Side-chain swaps in a minibinder against IMP dehydrogenase

The target is inosine-5'-monophosphate dehydrogenase from Pseudoalteromonas.

Target sequence, possibly one domain of the enzyme: MFDLKVHHVMSRSFLSLSPDLELTAAIALLKKHQVIGAPVVDEQQQLVGYLSEQDCLAPLTINSYFCDGRITVADVMHQDVLTTSTQTPLLEVALKMQQPHKPKQYPVVEQNKVIGIVSRTQVLHALSRSYQSCNAA

Starting binder sequence: MSREEIRELVKIVLYSFFERGGYNYRFSRRFLRKLIREGLMSREELLEIFREFYREYSYLFSQSEEELERIFKRLIQ

Predicted structure:
Amino acid sequence: MFDLKVHHVMSRSFLSLSPDLELTAAIALLKKHQVIGAPVVDEQQQLVGYLSEQDCLAPLTINSYFCDGRITVADVMHQDVLTTSTQTPLLEVALKMQQPHKPKQYPVVEQNKVIGIVSRTQVLHALSRSYQSCNAA
Amino acid sequence: MSREEIRELVKIVLYSFFERGGYNYRFSRRFLRKLIREGLMSREELLEIFREFYREYSYLFSQSEEELERIFKRLIQ
């Protein structure tokens, strides 16, 4: 029976960004950590947004035409972030990830604090292991 | 900068704002209001561009055109 929960597979080490961080500094961090997006948290680790590389394309394209001053993570981040919790069944996350336009990873939040990240890759790996156990020759 | 280029930038902002669902509201509002303030676009022209955008991308949204238009009007208010 597949009964894993988010906390069994989530990453507890992850990049998070400050909303006050300048946009290009945030992009440099995404590159350094080899990620295409990160949760945005305040000083209390409360989730306030999510920034992806795609979210940066429009503002930087426009800034090439209009010099619009300083751009922060807060200016461009998505604010209505889809999240999950440690006790959520992993199959529930897997089903949600298959819906149209759903994110490839979810911040794992407890009491609005980000304590981890669960990705499509981690979910896929867990499902793959279950498949192998069920169908071993 | 041509009018056609400005229209393309507006569509890029619309796509980023609406498709992602989280609304990068501060940047999108600042840009669109700048276009109005500087006389580069009117609110009516921006609304026309929104309607073109919706016709092209309606398959991405569960919300009606009327619902998204109300959000857009608030954005450029």

Every structure here is predicted, and each verdict on binding is computed from the modelled interface rather than measured.

What happens when the starting binder takes two swaps, G to P at position 21 and F to R at position 27?

Result: Predicted affinity decreases, and the starting design remains the incumbent, the best so far. The binder's loop residue G21 only grazes target H78 and D80. Its F27, in helix 2, rests against target P59 and I62 and forms a backbone hydrogen bond with D75. The variant has no reliable pose. A charge on this nonpolar patch or a stiffened loop could be responsible.

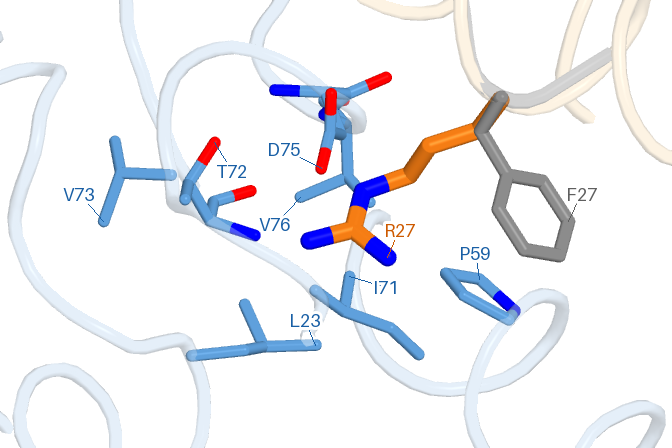
F to R at position 27, overlaid on the earlier pose, with the old side chain gray, the new one orange and target residues, including P59, I71 and D75, blue. These views use one predicted model apiece and draw its polar contacts as dashes; the text goes by what most predictions agree on, which may be fewer bonds.

How does the binder fare with F to D at position 27 alone?

Result: Predicted affinity decreases sharply, so the incumbent stays. The variant cannot be placed on the target with confidence. Aspartate is probably too short and polar to cover target P59 and I62 as the ring does, and it brings a negative charge near target D75.

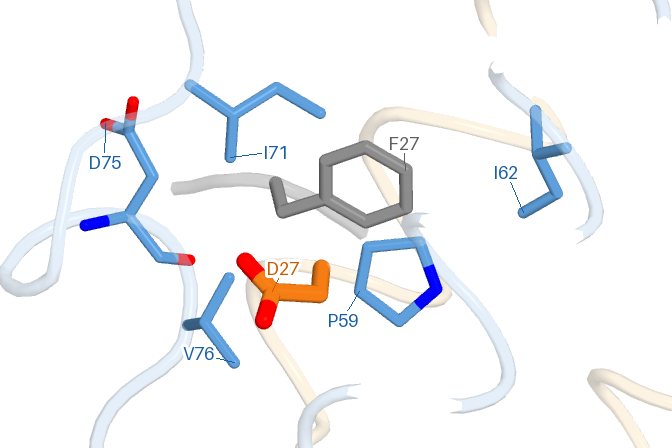
F to D at position 27, with target P59, I62, I71, D75 and V76.

What does Y to L at position 23, in the loop after helix 1, do?

Result: Predicted affinity is about the same, and the swap is not kept. Tyrosine only brushes target M77 and H78. Leucine does likewise and also skims Q79, so one marginal contact appears to replace another.

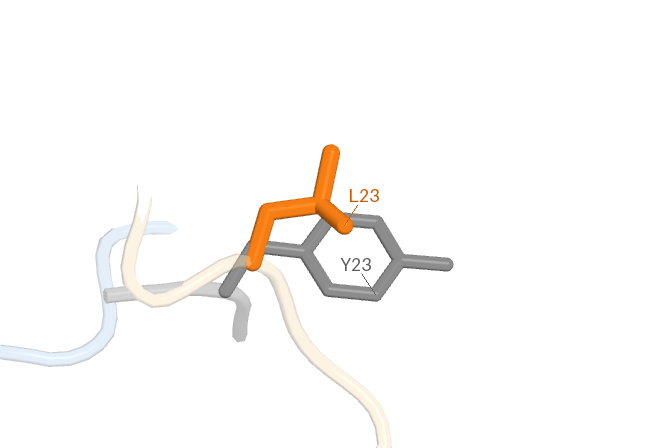
Y to L at position 23, with no target residue near enough to draw.

What comes of pairing N to G at position 24 with M to K at position 41?

Result: There is little change in predicted affinity, and the incumbent stands. Binder N24 lies lightly against target D75, V76 and M77, whereas glycine makes a backbone hydrogen bond with M77. Neither residue at loop position 41 keeps steady contact with the target. The extra flexibility of glycine may offset the new bond.

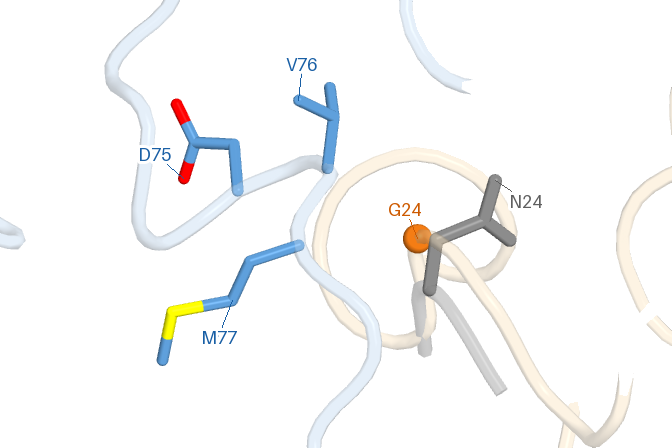
N to G at position 24, with target D75, V76 and M77.

What about Y to A at position 23?

Result: Predicted affinity increases, and this variant becomes the incumbent. Where tyrosine hardly meets target M77 and H78, alanine nestles against D55 and H78. Next door, binder N24 gains a hydrogen bond to the backbone of target D55, contact with P59 and a backbone-to-backbone bond with V76. A small side chain plausibly lets the loop settle closer than tyrosine or leucine allows.

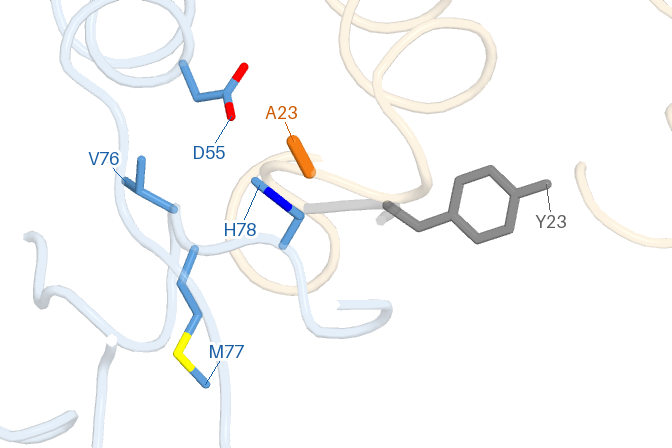
Y to A at position 23, with target D55, V76, M77 and H78.

With A23 in the binder, what is the effect of R to L at position 20?

Result: The swap decreases predicted affinity and is dropped. In the incumbent's loop, R20 lies along target Q54, hydrogen bonds to it and forms a salt bridge with D55. Leucine still touches Q54, and its backbone bonds to target H78, but its side chain can supply neither polar interaction. That loss is the likely cost.

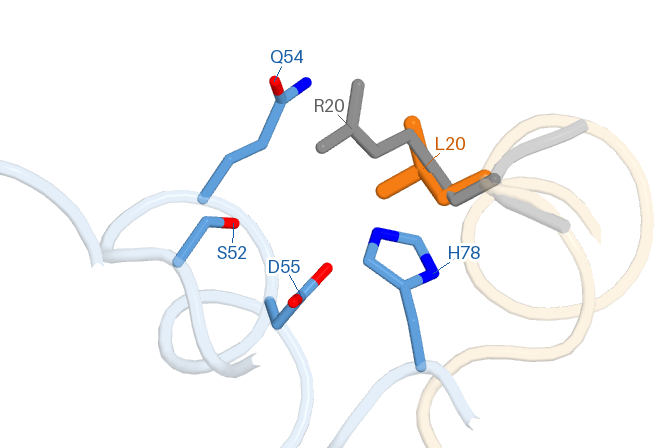
R to L at position 20, with target S52, Q54, D55 and H78.

How does the loop respond to N to W at position 24?

Result: A large decrease in predicted affinity follows, and asparagine stays. Binder N24 fits against target P59 and V76 while bonding to the backbones of D55 and V76. No trustworthy pose emerges for tryptophan, whose double ring is presumably too bulky for this spot.

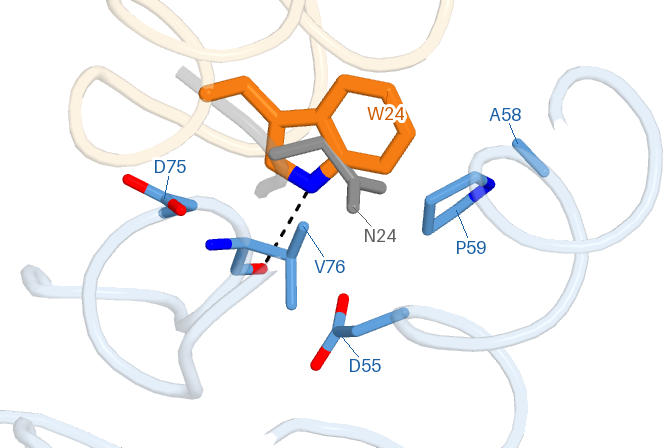
N to W at position 24, with target D55, A58, P59, D75 and V76.

What happens with N to F at position 24?

Result: Predicted affinity decreases, leaving the incumbent in place. Phenylalanine touches target D55, P59 and V76 but lacks the hydrogen bonds of asparagine. Binder A23 also loses contact with target D55, and binder F27 loses its packing and backbone bond with target D75. The ring seems to push its neighbours out of position.

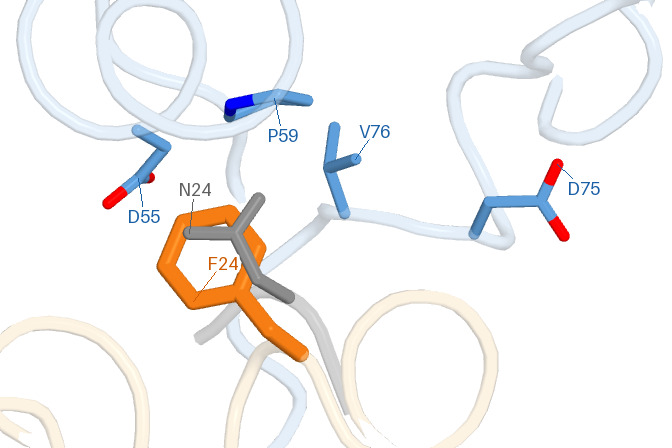
N to F at position 24, with target D55, P59, D75 and V76.

What follows from L to M at position 9 together with F to I at position 31?

Result: The pair decreases predicted affinity and is set aside. In helix 1, binder L9 meets target I62, Y65 and F66, and methionine lets go of Y65. In helix 2, binder F31 meets target I62 and F66, and isoleucine trades F66 for D68. Gains elsewhere, including binder I12 against target I62 and binder K34 against target F66, do not compensate. Poorer coverage of the target's aromatic rings may be the cause, though neither swap is tested alone.

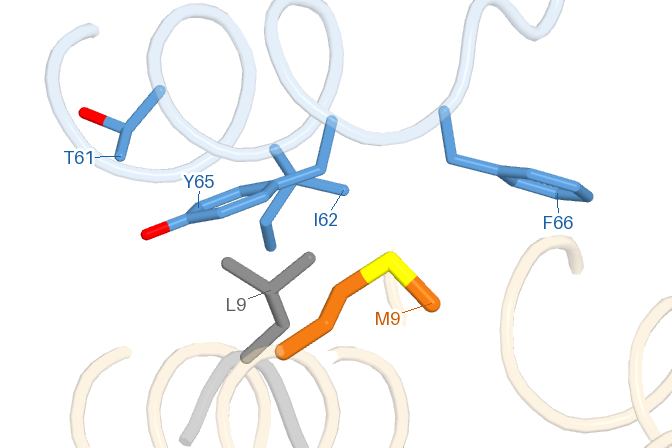
L to M at position 9, with target T61, I62, Y65 and F66.

How does a variant with E to Y at position 19 and Y to P at position 25 compare?

Result: Its predicted affinity decreases, so neither swap is kept. Binder E19, in helix 1, scarcely reaches target H101, while tyrosine lies against it and hydrogen bonds to it. Position 25, in helix 2, shifts from grazing target D75 to grazing Q79. Meanwhile binder N24 loses its contact with target P59 and its backbone bond with V76, and binder R26 leaves target A74. These losses flank the proline, suggesting that it distorts the backbone.

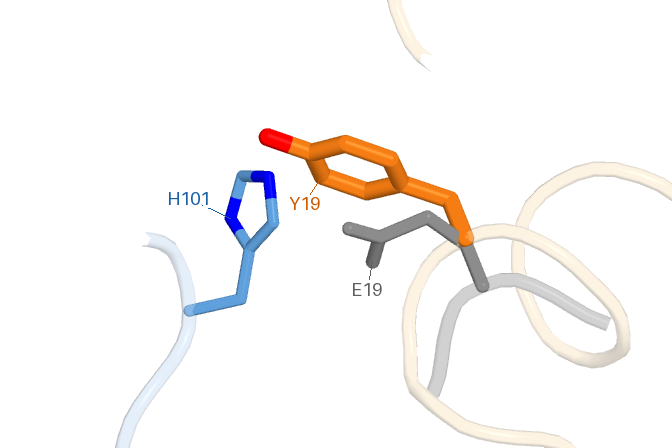
E to Y at position 19, with target H101.

What does a charge reversal, E to R at position 19, do?

Result: Predicted affinity holds roughly level, and the incumbent is retained. Arginine turns a faint touch on target H101 into packing and a hydrogen bond. The contacts do not explain why this brings no benefit.

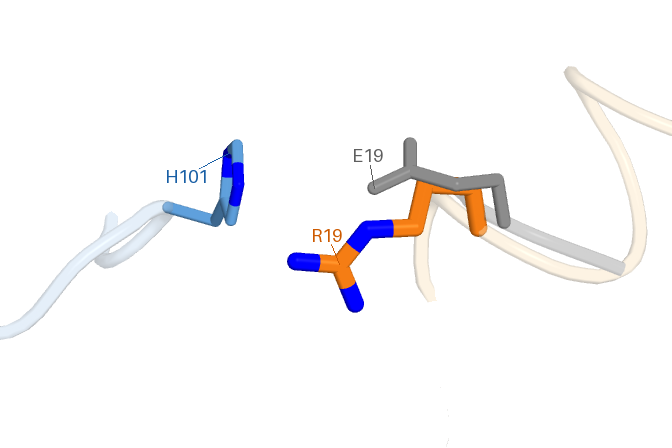
E to R at position 19, with target H101.

What happens when M to P at position 1 is combined with V to L at position 13?

Result: Predicted affinity increases greatly, and both swaps enter the incumbent. At the binder's tip, proline sits on target Y65 and F66, as methionine does. In helix 1, leucine presses against target I62, which valine only just reaches. Binder E5 gains contact with target Y65, binder R20 packs against target D55, and binder G21 forms a backbone bond with target D80. Better filling beside I62 could help seat the whole binder, but the credit belongs to the pair.

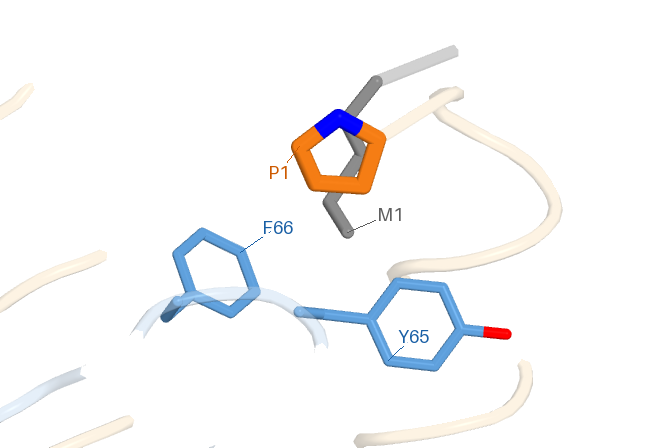
M to P at position 1, with target Y65 and F66.

On this background, how does N to M at position 24 perform?

Result: Predicted affinity decreases, and the swap is discarded. Methionine contacts target A58, P59 and V76 and keeps the backbone bond with V76, but the bond to the D55 backbone disappears. Binder R20 gains a backbone bond to target H78 while losing its bond to S52 and its packing against D55, and binder G21 loses its bond with target D80. As with the aromatic swaps, nonpolar bulk seems a poor substitute for a compact hydrogen bond donor.

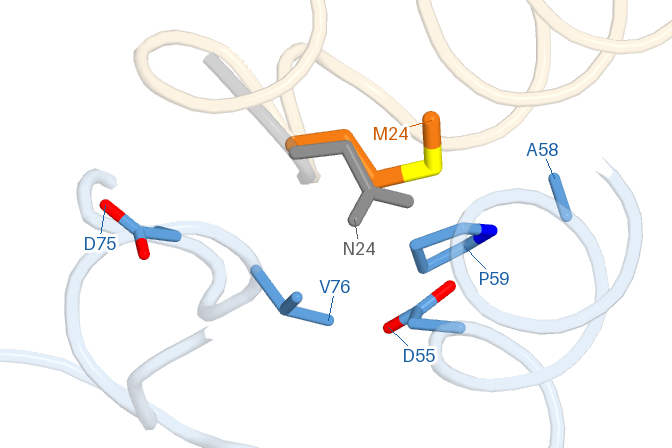
N to M at position 24, with target D55, A58, P59, D75 and V76.

What is the effect of R to K at position 20?

Result: Lysine decreases predicted affinity, so arginine stays. Binder R20 hydrogen bonds to target S52 and Q54 and pairs with D55, whereas lysine merely skims Q54, D55 and H78. Binder G21 and N24 also lose their bonds to target D80 and D55, respectively. Positive charge alone appears insufficient, probably because arginine's branched head can engage several partners at once.

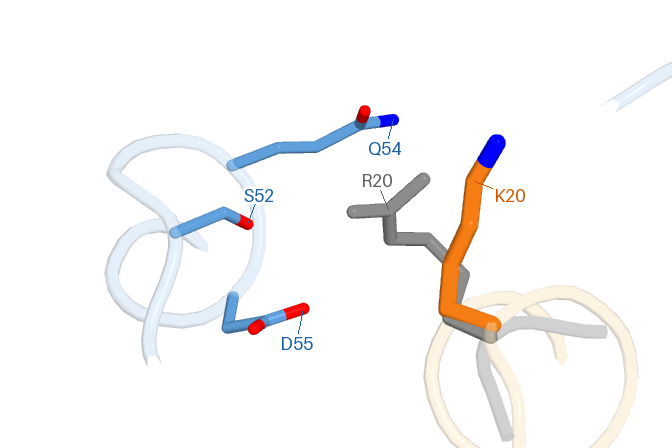
R to K at position 20, with target S52, Q54 and D55.

What comes of F to Y at position 27?

Result: Predicted affinity is essentially unchanged, and the incumbent keeps phenylalanine. Both rings cover target P59, I62, I71 and D75, and the backbone bond with D75 persists. The site appears to accept the hydroxyl without gaining from it.

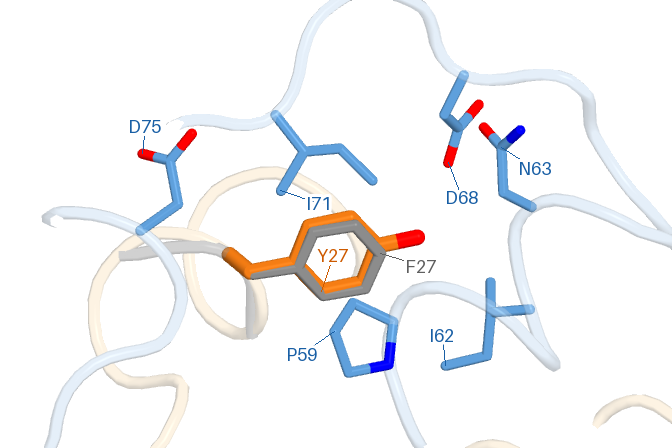
F to Y at position 27, with target P59, I62, N63, D68, I71 and D75.

How do L to F at position 9 and Y to E at position 25 fare together?

Result: They increase predicted affinity, and both are carried forward. In the incumbent, L9 contacts target I62 and Y65, and phenylalanine extends that reach to F66. Binder position 25 stays peripheral, with glutamate brushing target Q79 as well as D75. Fuller aromatic packing is a plausible explanation, although the glutamate's share is not isolated.

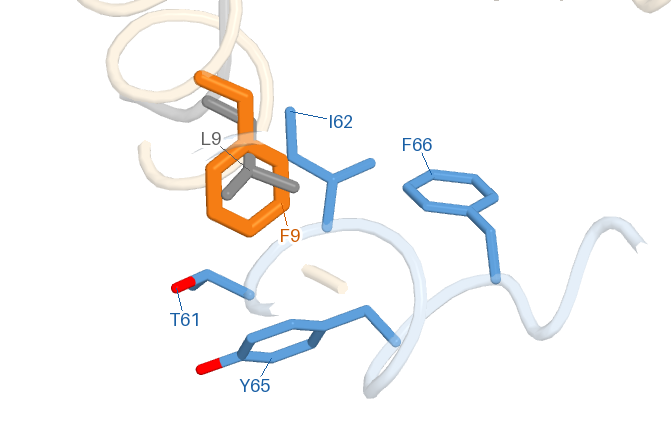
L to F at position 9, with target T61, I62, Y65 and F66.

What does F to R at position 27 do by itself in this incumbent?

Result: Predicted affinity decreases steeply, and the swap is rejected. The binder gives up the ring that covers target P59, I62, I71 and D75, and no dependable pose is found. With aspartate also unfavorable and tyrosine tolerated, the site seems to suit an aromatic ring and resist either charge.

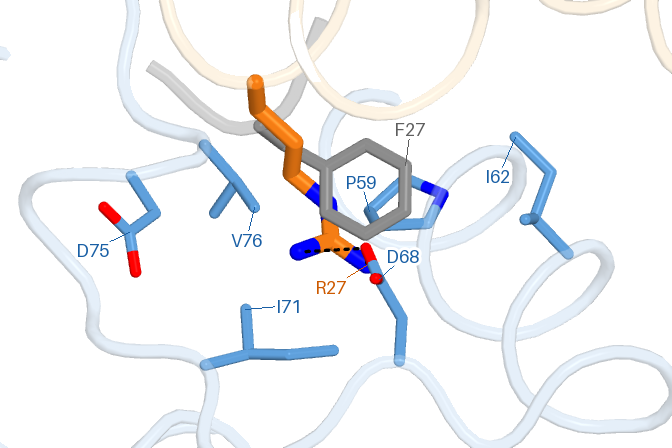
F to R at position 27, with target P59, I62, D68, I71, D75 and V76.

What happens with E to Y at position 19 alone?

Result: Predicted affinity stays about where it is, and the incumbent is unchanged. Glutamate has no steady partner here. Tyrosine leans on target H101, and binder R26 gains a salt bridge with target D75, without evident benefit. This hints that proline at position 25 drives the earlier paired decrease, though the backgrounds differ.

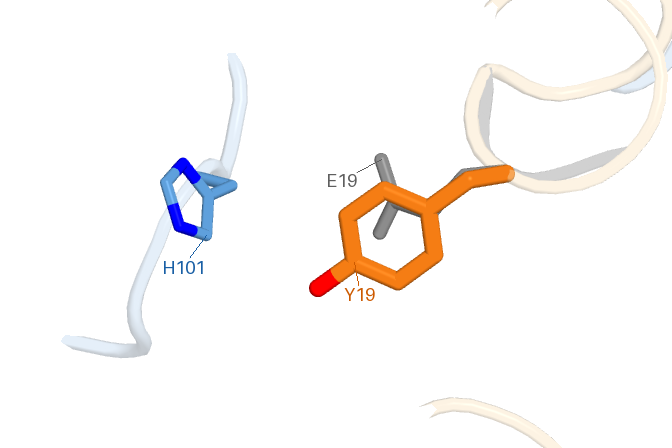
E to Y at position 19, beside target H101.

The best design overall carries M to P at position 1, L to F at position 9, V to L at position 13, Y to A at position 23 and Y to E at position 25. Its predicted affinity is far above that of the start, and its interface is modelled with confidence.

Final binder sequence: PSREEIREFVKILLYSFFERGGANERFSRRFLRKLIREGLMSREELLEIFREFYREYSYLFSQSEEELERIFKRLIQ

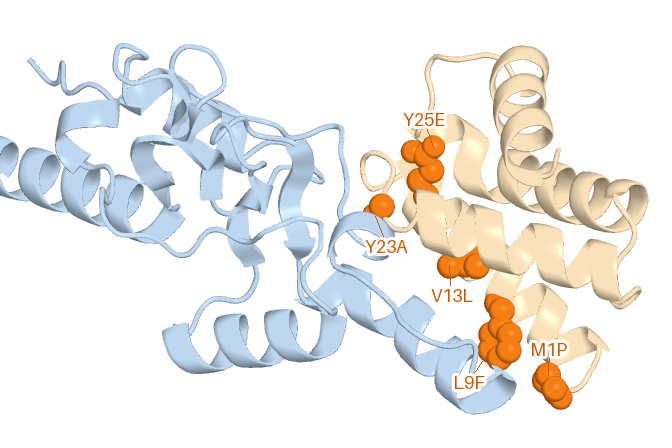
The whole final complex, with the target pale blue, the binder pale orange and side chains that differ from the start as orange spheres.

Against this target, the predictions favor generous nonpolar coverage of its helical patch at P59, I62, Y65 and F66. The binder supplies this with aromatic rings at positions 9, 27 and 31, leucine at 13, and P1 and I6 alongside. Of these, only position 27 is tested alone, and it accepts phenylalanine or tyrosine. Nearby, binder R30 and K34 form salt bridges with target D75 and D68, respectively, though no swap probes their worth.

In the binder's loop, the predictions favor arginine at 20 for target S52, Q54 and D55, a small alanine at 23 against target D55 and H78, and asparagine at 24 to bond with the target's backbone. Extra contact with target H101 adds little. They advise against a charge at 27, leucine or lysine at 20, large nonpolar side chains at 24 and, less certainly, proline at 21 or 25.